The target is a DUF2383 domain-containing protein from Rhodovulum.

Target sequence: MSLPISRSTAEALEAAIQSHLLLRGRLRQAVQTGRAGISPEEASAQGGCDLDRLLGGGDLAAAARGARHVREIARSHAEFHACAGRILRLVADRRVGTAERALGVELRDISNRMIAEIEALQDELKAPTGA

Starting minibinder: MSRRIRRRVLRTIRRAERKLRERRARSSRRERERQRILVRKLRELARRPLTLEVWEEMVRVLSELVRRFPEVTKEVREILRLIS

This is the structural model for those sequences.
């Protein structure tokens, strides 16, 4: 479940935040029920994700005032999807306790970091450029 | 959902409702009725245990809210964060 996106860079970043929170919610449900609506391969894949398209298209690099936020977003995004895929493999292997910890600590920390960097970039895009 | 999370979700819904009321003078009757329906449904869902069915319905309502009323995007994101 993802939001349709094709707007200003700031709006696209907001939609990306929301789509990753939705994926986090789907992962929580999979850990709780033992049944996943998506495969580990699908969860680990960056290529169909809206944020991956923003990162690969150059729009963020062109809009950013420096590379730091974009670099951190890219790094944490890759960590997010790797962790998501790992959580689903743990569920498939019936390692529920380990999956619960990965979700509740590791993924939550990664997603919070990713969102904070996206928020920082959104704020940068709103700031006047002549200062 | 837990009592703490429900309290925060309900508080955030009230904030969203306030924003929507502030623009009602610029909204058609149909838009105002849609606002009331969506907020009421979200409030009702927030009082229930956070089962898969409830979560999915909350996501549908939140998606409709942000699509129709972009000014509540911050509140929608906050609720998504709390239930996800």
């Amino acid at each position: 479940m993802s939001l349709p996106i094709s707007r200003s860079t700031a709006e696209a970043l907001e939609a990306a935040i929301q789509s990753h929170l939705l994926l986090r919610g789907r992962l929580r449900q999979a850990v709780q029920t033992g049944r996943a609506g998506i495969s580990p391969e699908e969860a680990s894949a960056q290529g169909g994700c809206d944020l991956d398209r923003l990162l690969g298209g150059g729009d963020l690099a062109a809009a950013a005032r420096g590379a730091r936020h974009v670099r951190e977003i890219a790094r944490s995004h890759a960590e997010f999807h790797a962790c998501a895929g790992r959580i689903l493999r743990l569920v498939a292997d019936r390692r529920v306790g380990t999956a619960e910890r990965a979700l509740g600590v590791e993924l939550r920390d990664i997603s919070n970091r990713m969102i904070a960097e996206i928020e920082a970039l959104q704020d940068e895009l709103k700031a006047p450029t002549g200062a | 959902m837990s009592r703490r999370i429900r309290r925060r979700v309900l508080r955030t819904i009230r904030r969203a409702e306030r924003k929507l009321r502030e623009r009602r003078a610029r909204s058609s009757r149909r838009e105002r009725e849609r606002q009331r329906i969506l907020v009421r449904k979200l409030r009702e869902l927030a009082r229930r245990p956070l089962t898969l069915e409830v979560w999915e319905e909350m996501v549908r309502v939140l998606s409709e809210l942000v699509r129709r009323f972009p000014e509540v995007t911050k509140e929608v994101r906050e609720i998504l964060r709390l239930i996800s």

All structures and binding effects here were computed, and only experiments could confirm them.

## Trial 1

The L50I, V66A, I83M variant was predicted to bind much less tightly than the reference, meaning the best design so far, here the starting one. All three positions had lain at the margins of the interface. Ile83, in the binder's fourth helix, had made a backbone hydrogen bond to target Arg28, which Met83 only grazed. Binder Trp55 also lost target Arg26, and new contacts from binder Arg81 and Ser84 evidently did not compensate.

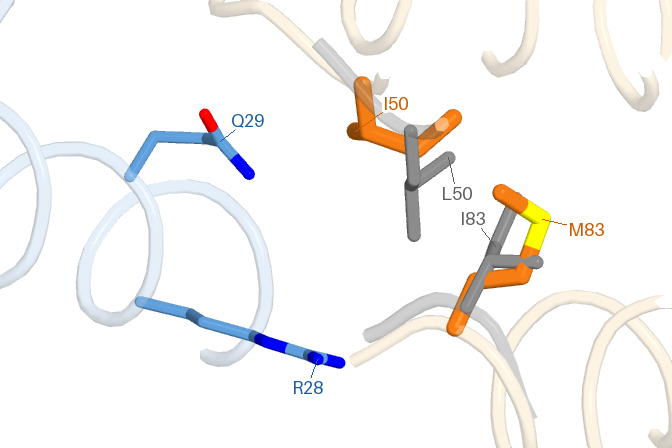
L50I and I83M near target Arg28 and Gln29, with old side chains gray, new ones orange and target residues blue. Throughout, dashed lines are the polar contacts of just the one model drawn; the text follows the consensus of the predictions, so the two can differ.

## Trial 2

R77L, R81N and S84G together seemed to diminish predicted affinity. Binder Arg77, in the fourth helix, had formed salt bridges with target Glu14 and Glu119 and a hydrogen bond to Gln122. Leucine lay against target Ile17, Gln18 and Leu21 but could replace none of those polar bonds, a plausible cost even though Asn81 and Gly84 still hydrogen-bonded to the target.

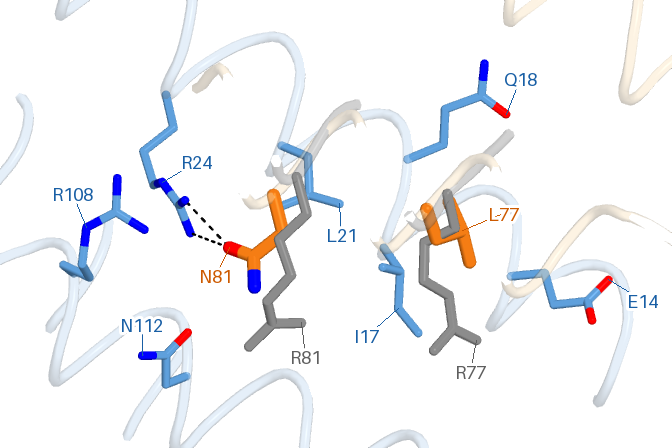
R77L and R81N with target Glu14, Ile17, Gln18, Leu21 and Arg24.

## Trial 3

L50M, V59L and L80M yielded a binder expected to grip the target far less firmly than the reference. Val59, in the third helix, had rested on target Leu22, and Leu80, in the fourth, on target Gln18 and Leu21. Longer side chains may have crowded this largely hydrophobic patch, but the variant could not be placed reliably.

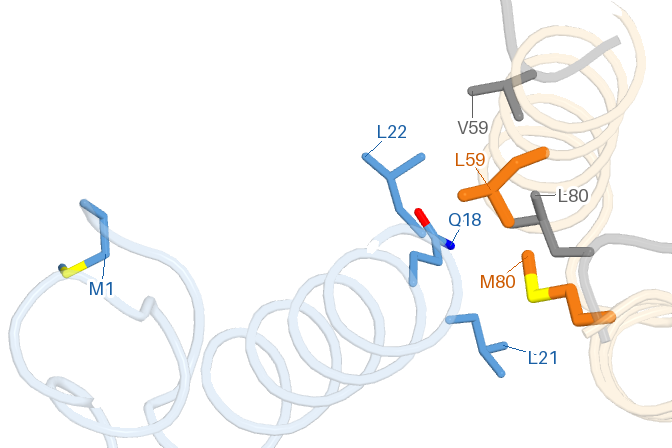
V59L and L80M beside target Gln18, Leu21 and Leu22.

## Trial 4

With L52I, V76I and I83L, the computed verdict was a large impairment. Ile52 kept leucine's contact with target Gln29, but Ile76 no longer brushed target Gln18, and position 83 again lost its backbone bond to target Arg28. Binder Trp55, Leu80 and Arg81 also shed contacts, suggesting that these conservative changes had shifted the fit.

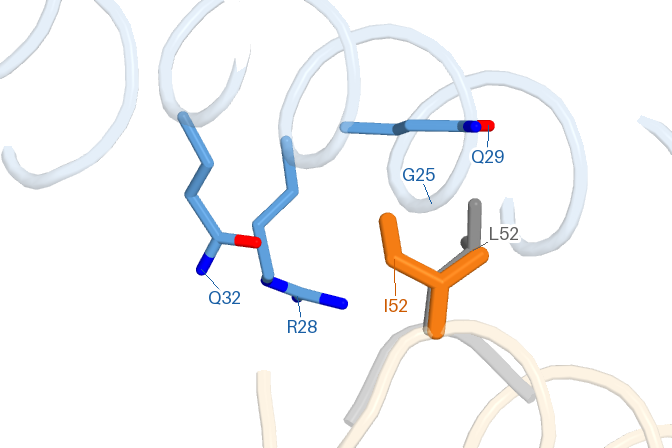
L52I near target Arg28 and Gln29, with the old binder superposed on the new pose.

## Trial 5

For the L52A, R81I, S84R variant, the modelled interface bound far worse. No trustworthy pose emerged, so any explanation rests on the old contacts. Alanine offered less surface to target Gln29, isoleucine could not reproduce Arg81's hydrogen bond to target Asn112, and Arg84 may have been repelled by target Arg24 and Arg28.

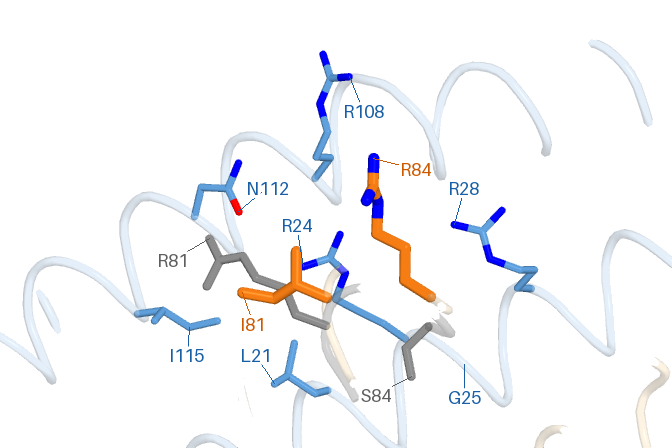
R81I and S84R among target Leu21, Arg24, Arg28 and Asn112.

## Trial 6

S63G, R77K and R81Q gave much poorer predicted binding. Lys77 preserved the salt bridges to target Glu14 and Glu119 but lost the bond to Gln122 and the packing against Glu119, while Gln81 did not reach target Asn112. Charge alone may not replace arginine's broad guanidinium group. Position 63 had no lasting target contact, though glycine could have loosened the third helix.

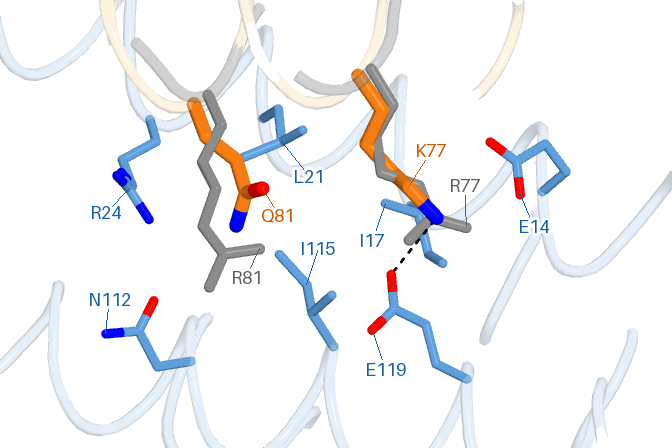
R77K and R81Q with target Glu14, Leu21, Asn112 and Glu119.

## Trial 7

The V76T, R77L, L80V variant was predicted to bind far less tightly than the reference, and its pose was unresolved. These fourth-helix substitutions removed the charge facing target Glu14 and Glu119 and shortened the side chain covering target Gln18 and Leu21, probably weakening neighbouring anchors at once.

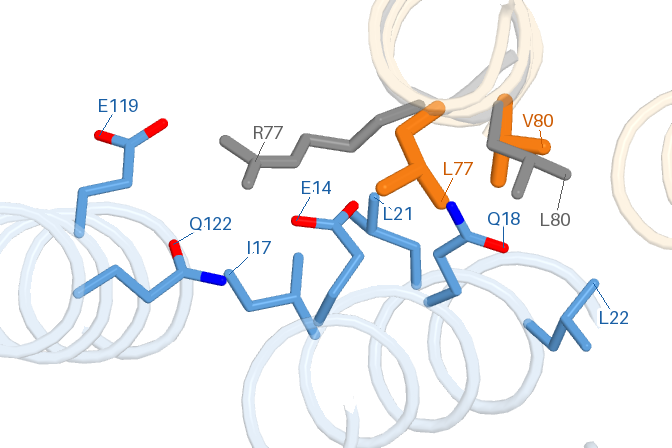
R77L and L80V near target Glu14, Gln18, Leu21 and Glu119, with the variant superposed on the earlier pose.

## Trial 8

L52I, V66F and S84V appeared to reduce computed affinity sharply. Ile52 still met target Gln29, and Phe66 reached target Glu14. At the binder's C-terminus, Val84 leaned on target Leu21 and Arg24 but gave up serine's hydrogen bonds to the Leu21 backbone and Arg28, and binder Arg81 lost its bond to Arg24. The added nonpolar contact was apparently a poor exchange.

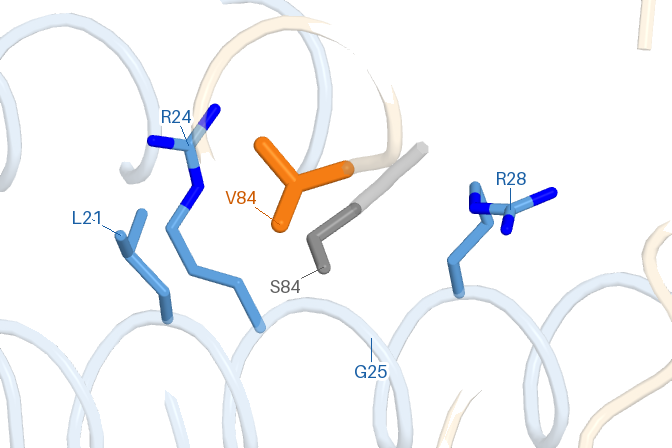
S84V beside target Leu21, Arg24 and Arg28.

## Trial 9

V59I, T73A and L80Q produced a much weaker predicted grip than the reference. Ile59 added contact with target Gln18, but Ala73 lost threonine's contact with target Glu14. Gln80 retained only target Leu21, setting a polar amide against a hydrophobic side chain. Binder Trp55 and Arg81 lost contacts too, so the damage may have been distributed.

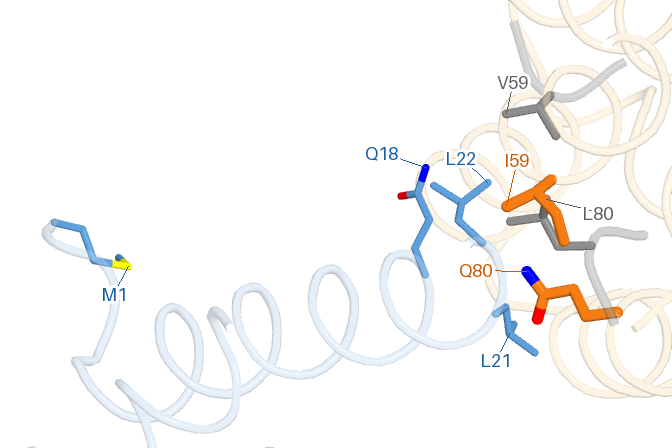
V59I and L80Q with target Gln18, Leu21 and Leu22.

## Trial 10

Introducing T51L, R77Y and S84M brought a severe predicted impairment, with no dependable pose. Loop residue Thr51 had only skimmed target Gln29. The likelier costs were tyrosine's inability to form salt bridges with the target glutamates and the loss of the Ser84 hydroxyl.

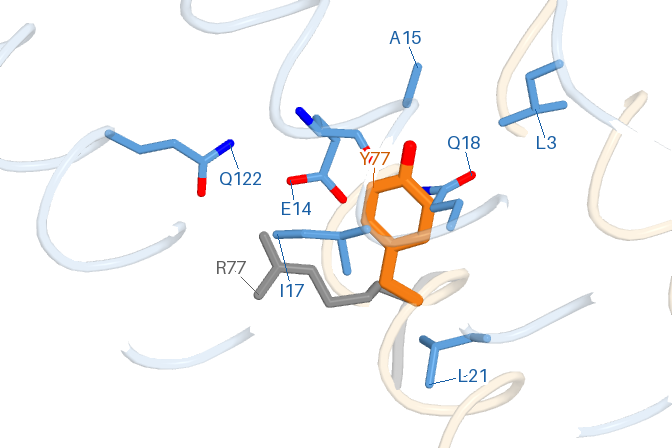
R77Y near target Glu14, Ile17 and Gln122, with the variant superposed on the earlier pose.

## Trial 11

For the R26L, L52P, L80I variant, the interface was predicted to bind better. Ile80 kept leucine's contacts with target Gln18 and Leu21 and added Leu22, so its branching seemed to suit the patch. Pro52 still met target Gln29, and proline is often well accommodated at the start of a helix, as here. Binder position 26, in the first helix, stayed off the interface. No substitution could be credited alone, and all three were carried into the new reference.

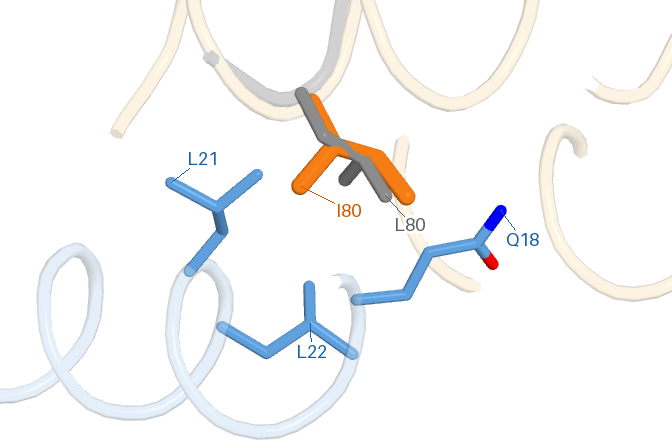
L80I against target Gln18, Leu21 and Leu22.

## Trial 12

E56R, R77M and I80V gave far poorer computed binding and no reliable placement. Binder Glu56 had lain close to target Arg26, so arginine there probably brought like charges together. Methionine could not pair with target Glu14 and Glu119, and valine trimmed the side chain spanning target Leu21 and Leu22.

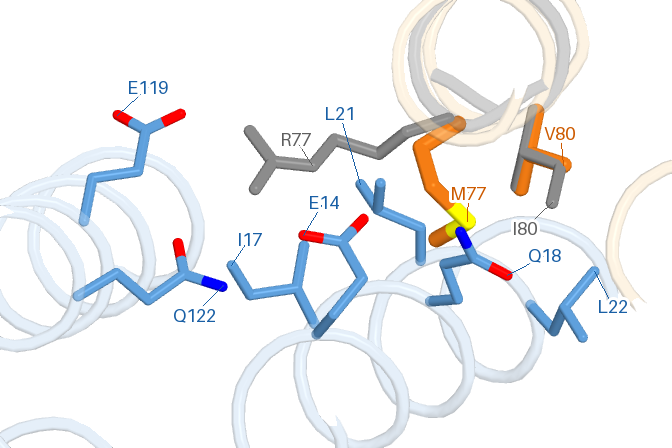
R77M and I80V near target Glu14, Leu21, Leu22 and Glu119, with the variant superposed on the earlier pose.

## Trial 13

The R77K, R81F, S84R variant was expected to bind much less tightly than the reference. Its pose was too uncertain to read. Lysine at 77 and arginine at 84 had each appeared in an earlier setback, and Phe81 put a rigid ring where a flexible arginine had lain against target Leu21. Any of them could have contributed.

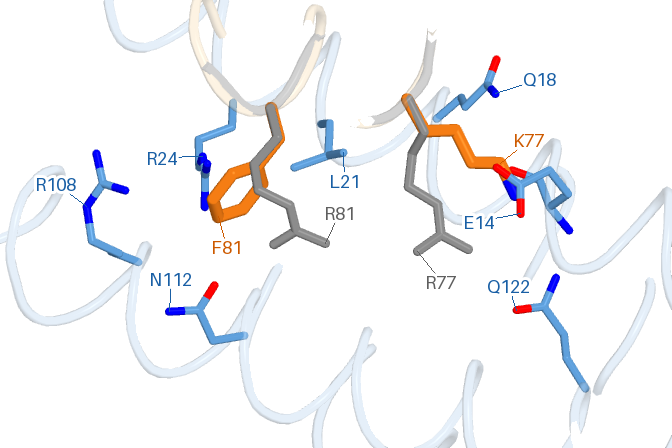
R77K and R81F near target Glu14, Leu21 and Arg24, with the variant superposed on the earlier pose.

## Trial 14

E56D, I80V and R81Q seemed to lower predicted affinity greatly. Asp56 gained a salt bridge with target Arg26, and Gln81 kept contact with target Leu21. Val80, however, held only Leu21, losing target Gln18 and Leu22. Being one carbon short of isoleucine was the most visible defect, although it was not tested alone.

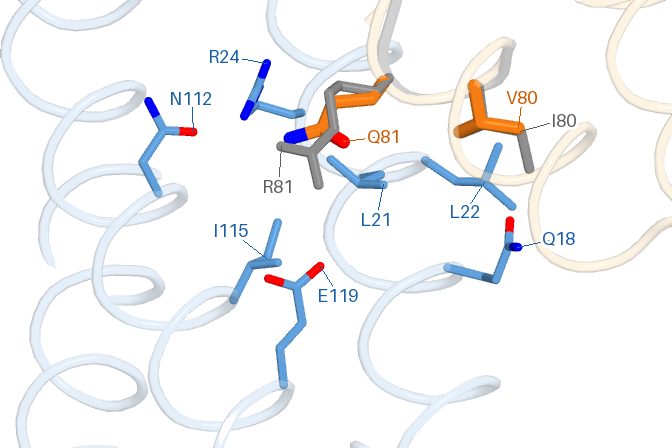
I80V and R81Q with target Gln18, Leu21 and Leu22.

## Trial 15

L50Q, T51Y and T73N yielded a binder modelled to hold the target less firmly than the reference. Neither new loop residue made a lasting target contact. In the fourth helix, Asn73 traded threonine's packing against target Glu14 for hydrogen bonding to Gln18. That may have been a net loss, since exposed hydrogen bonds must compete with water.

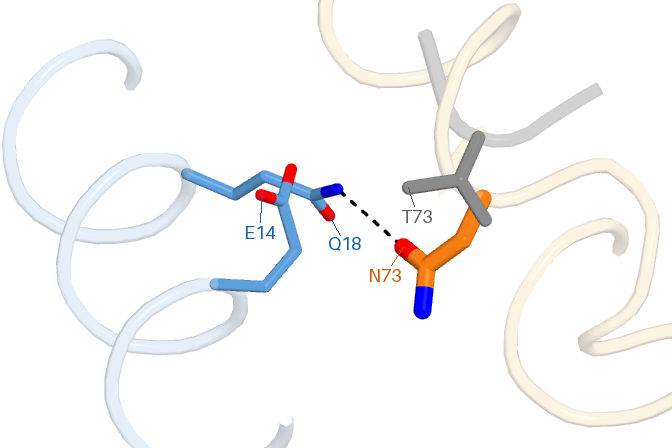
T73N beside target Glu14 and Gln18.

## Trial 16

With E22A, R36A and V66S, the predicted verdict was essentially no change. Binder positions 22 and 36, in the first two helices, did not engage the target, and Ser66 grazed target Gln18 much as valine had. The reference was retained.

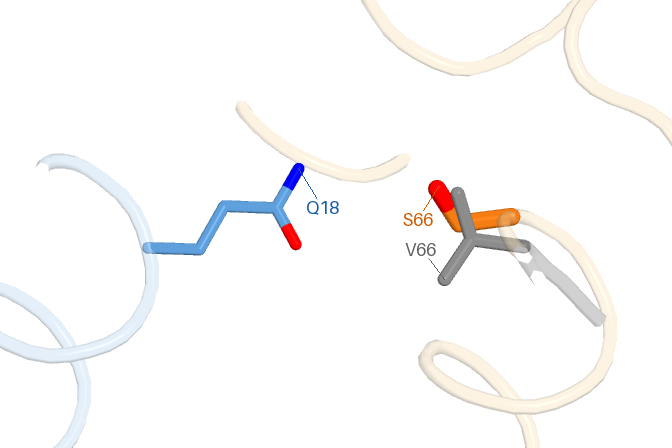
V66S next to target Gln18.

## Trial 17

For the W55F, V59G, V66S variant, the computed interface bound better. Phe55 kept tryptophan's contacts with target Leu22, Gly25, Arg26 and Gln29, while Gly59 largely withdrew from Leu22. Ser66 now hydrogen-bonded to target Gln18, binder Pro52 reached target Thr33, and binder Glu53 formed a salt bridge with target Arg35.

Less bulk may have let the third helix settle closer, consistent with the setbacks when position 59 was enlarged. V66S had brought no gain in the preceding trial, so any benefit from it probably depended on its companions. All three substitutions entered the reference.

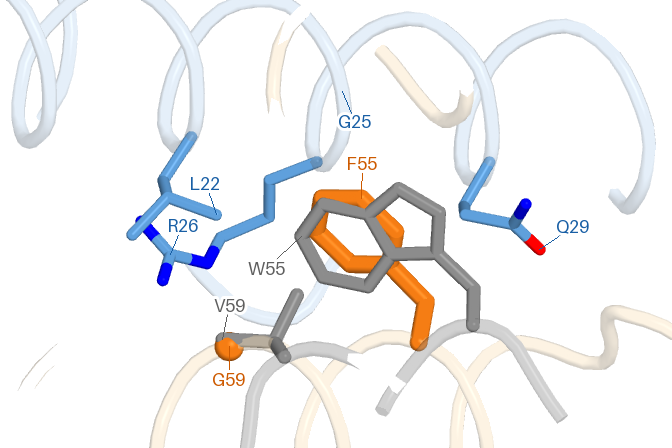
W55F and V59G facing target Leu22, Gly25, Arg26 and Gln29.

## Trial 18

P52N, F55Q and V76S gave poorer predicted binding. Gln55 touched only target Gly25, whereas the phenyl ring had also covered Leu22, Arg26 and Gln29. Asn52 lost target Thr33, and the salt bridge from binder Glu53 to target Arg35 disappeared. Ser76 remained peripheral, and a new backbone bond from binder Ser84 to target Arg28 apparently could not offset these losses.

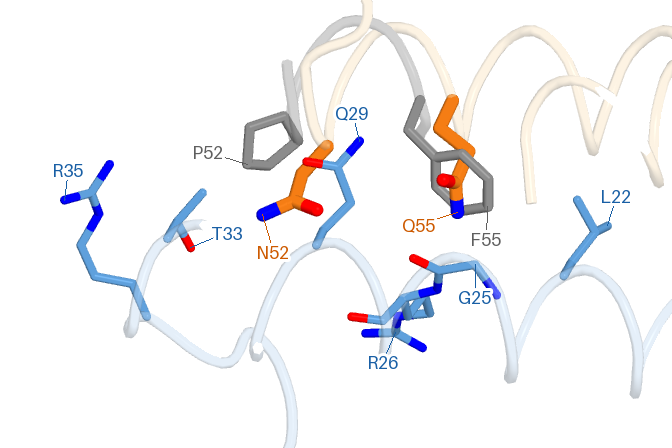
P52N and F55Q with target Leu22, Gly25, Gln29, Thr33 and Arg35.

## What the predictions favor

The best design came from trial 17 and carried R26L, L52P, W55F, V59G, V66S and L80I. It was predicted to bind far better than the starting design, with a confidently modelled interface.

Final sequence: MSRRIRRRVLRTIRRAERKLRERRALSSRRERERQRILVRKLRELARRPLTPEVFEEMGRVLSELSRRFPEVTKEVREIIRLIS

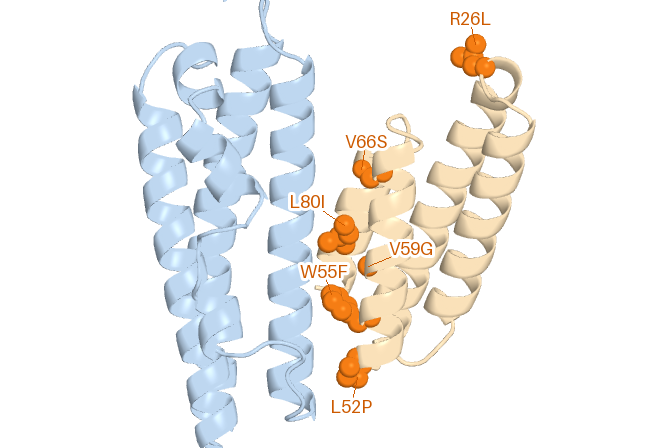
The final complex, with the target pale blue, the binder pale orange and side chains that differ from the start as orange spheres.

Because substitutions always came in groups, preferences at single positions are inferences. On the binder's fourth helix, the predictions favored Arg77 between target Glu14 and Glu119, Ile80 across target Gln18, Leu21 and Leu22, and Thr73 against target Glu14. Just beyond it, a small polar Ser84 bonded to the backbone of target Leu21.

On the third helix, they favored an aromatic ring at 55 over target Gly25 and its neighbours, proline at 52 against target Gln29 and Thr33, and little bulk at 59. Binder Glu53 and Glu56 paired with target Arg35 and Arg26, and the Ser66 hydroxyl with target Gln18.

The predictions argued against replacing binder Arg77, even with lysine, and against shortening position 80 or making it polar. Enlarging 59 or 84, putting glutamine at 55, and altering Arg81 or Ile83 also appeared only in variants predicted to bind worse.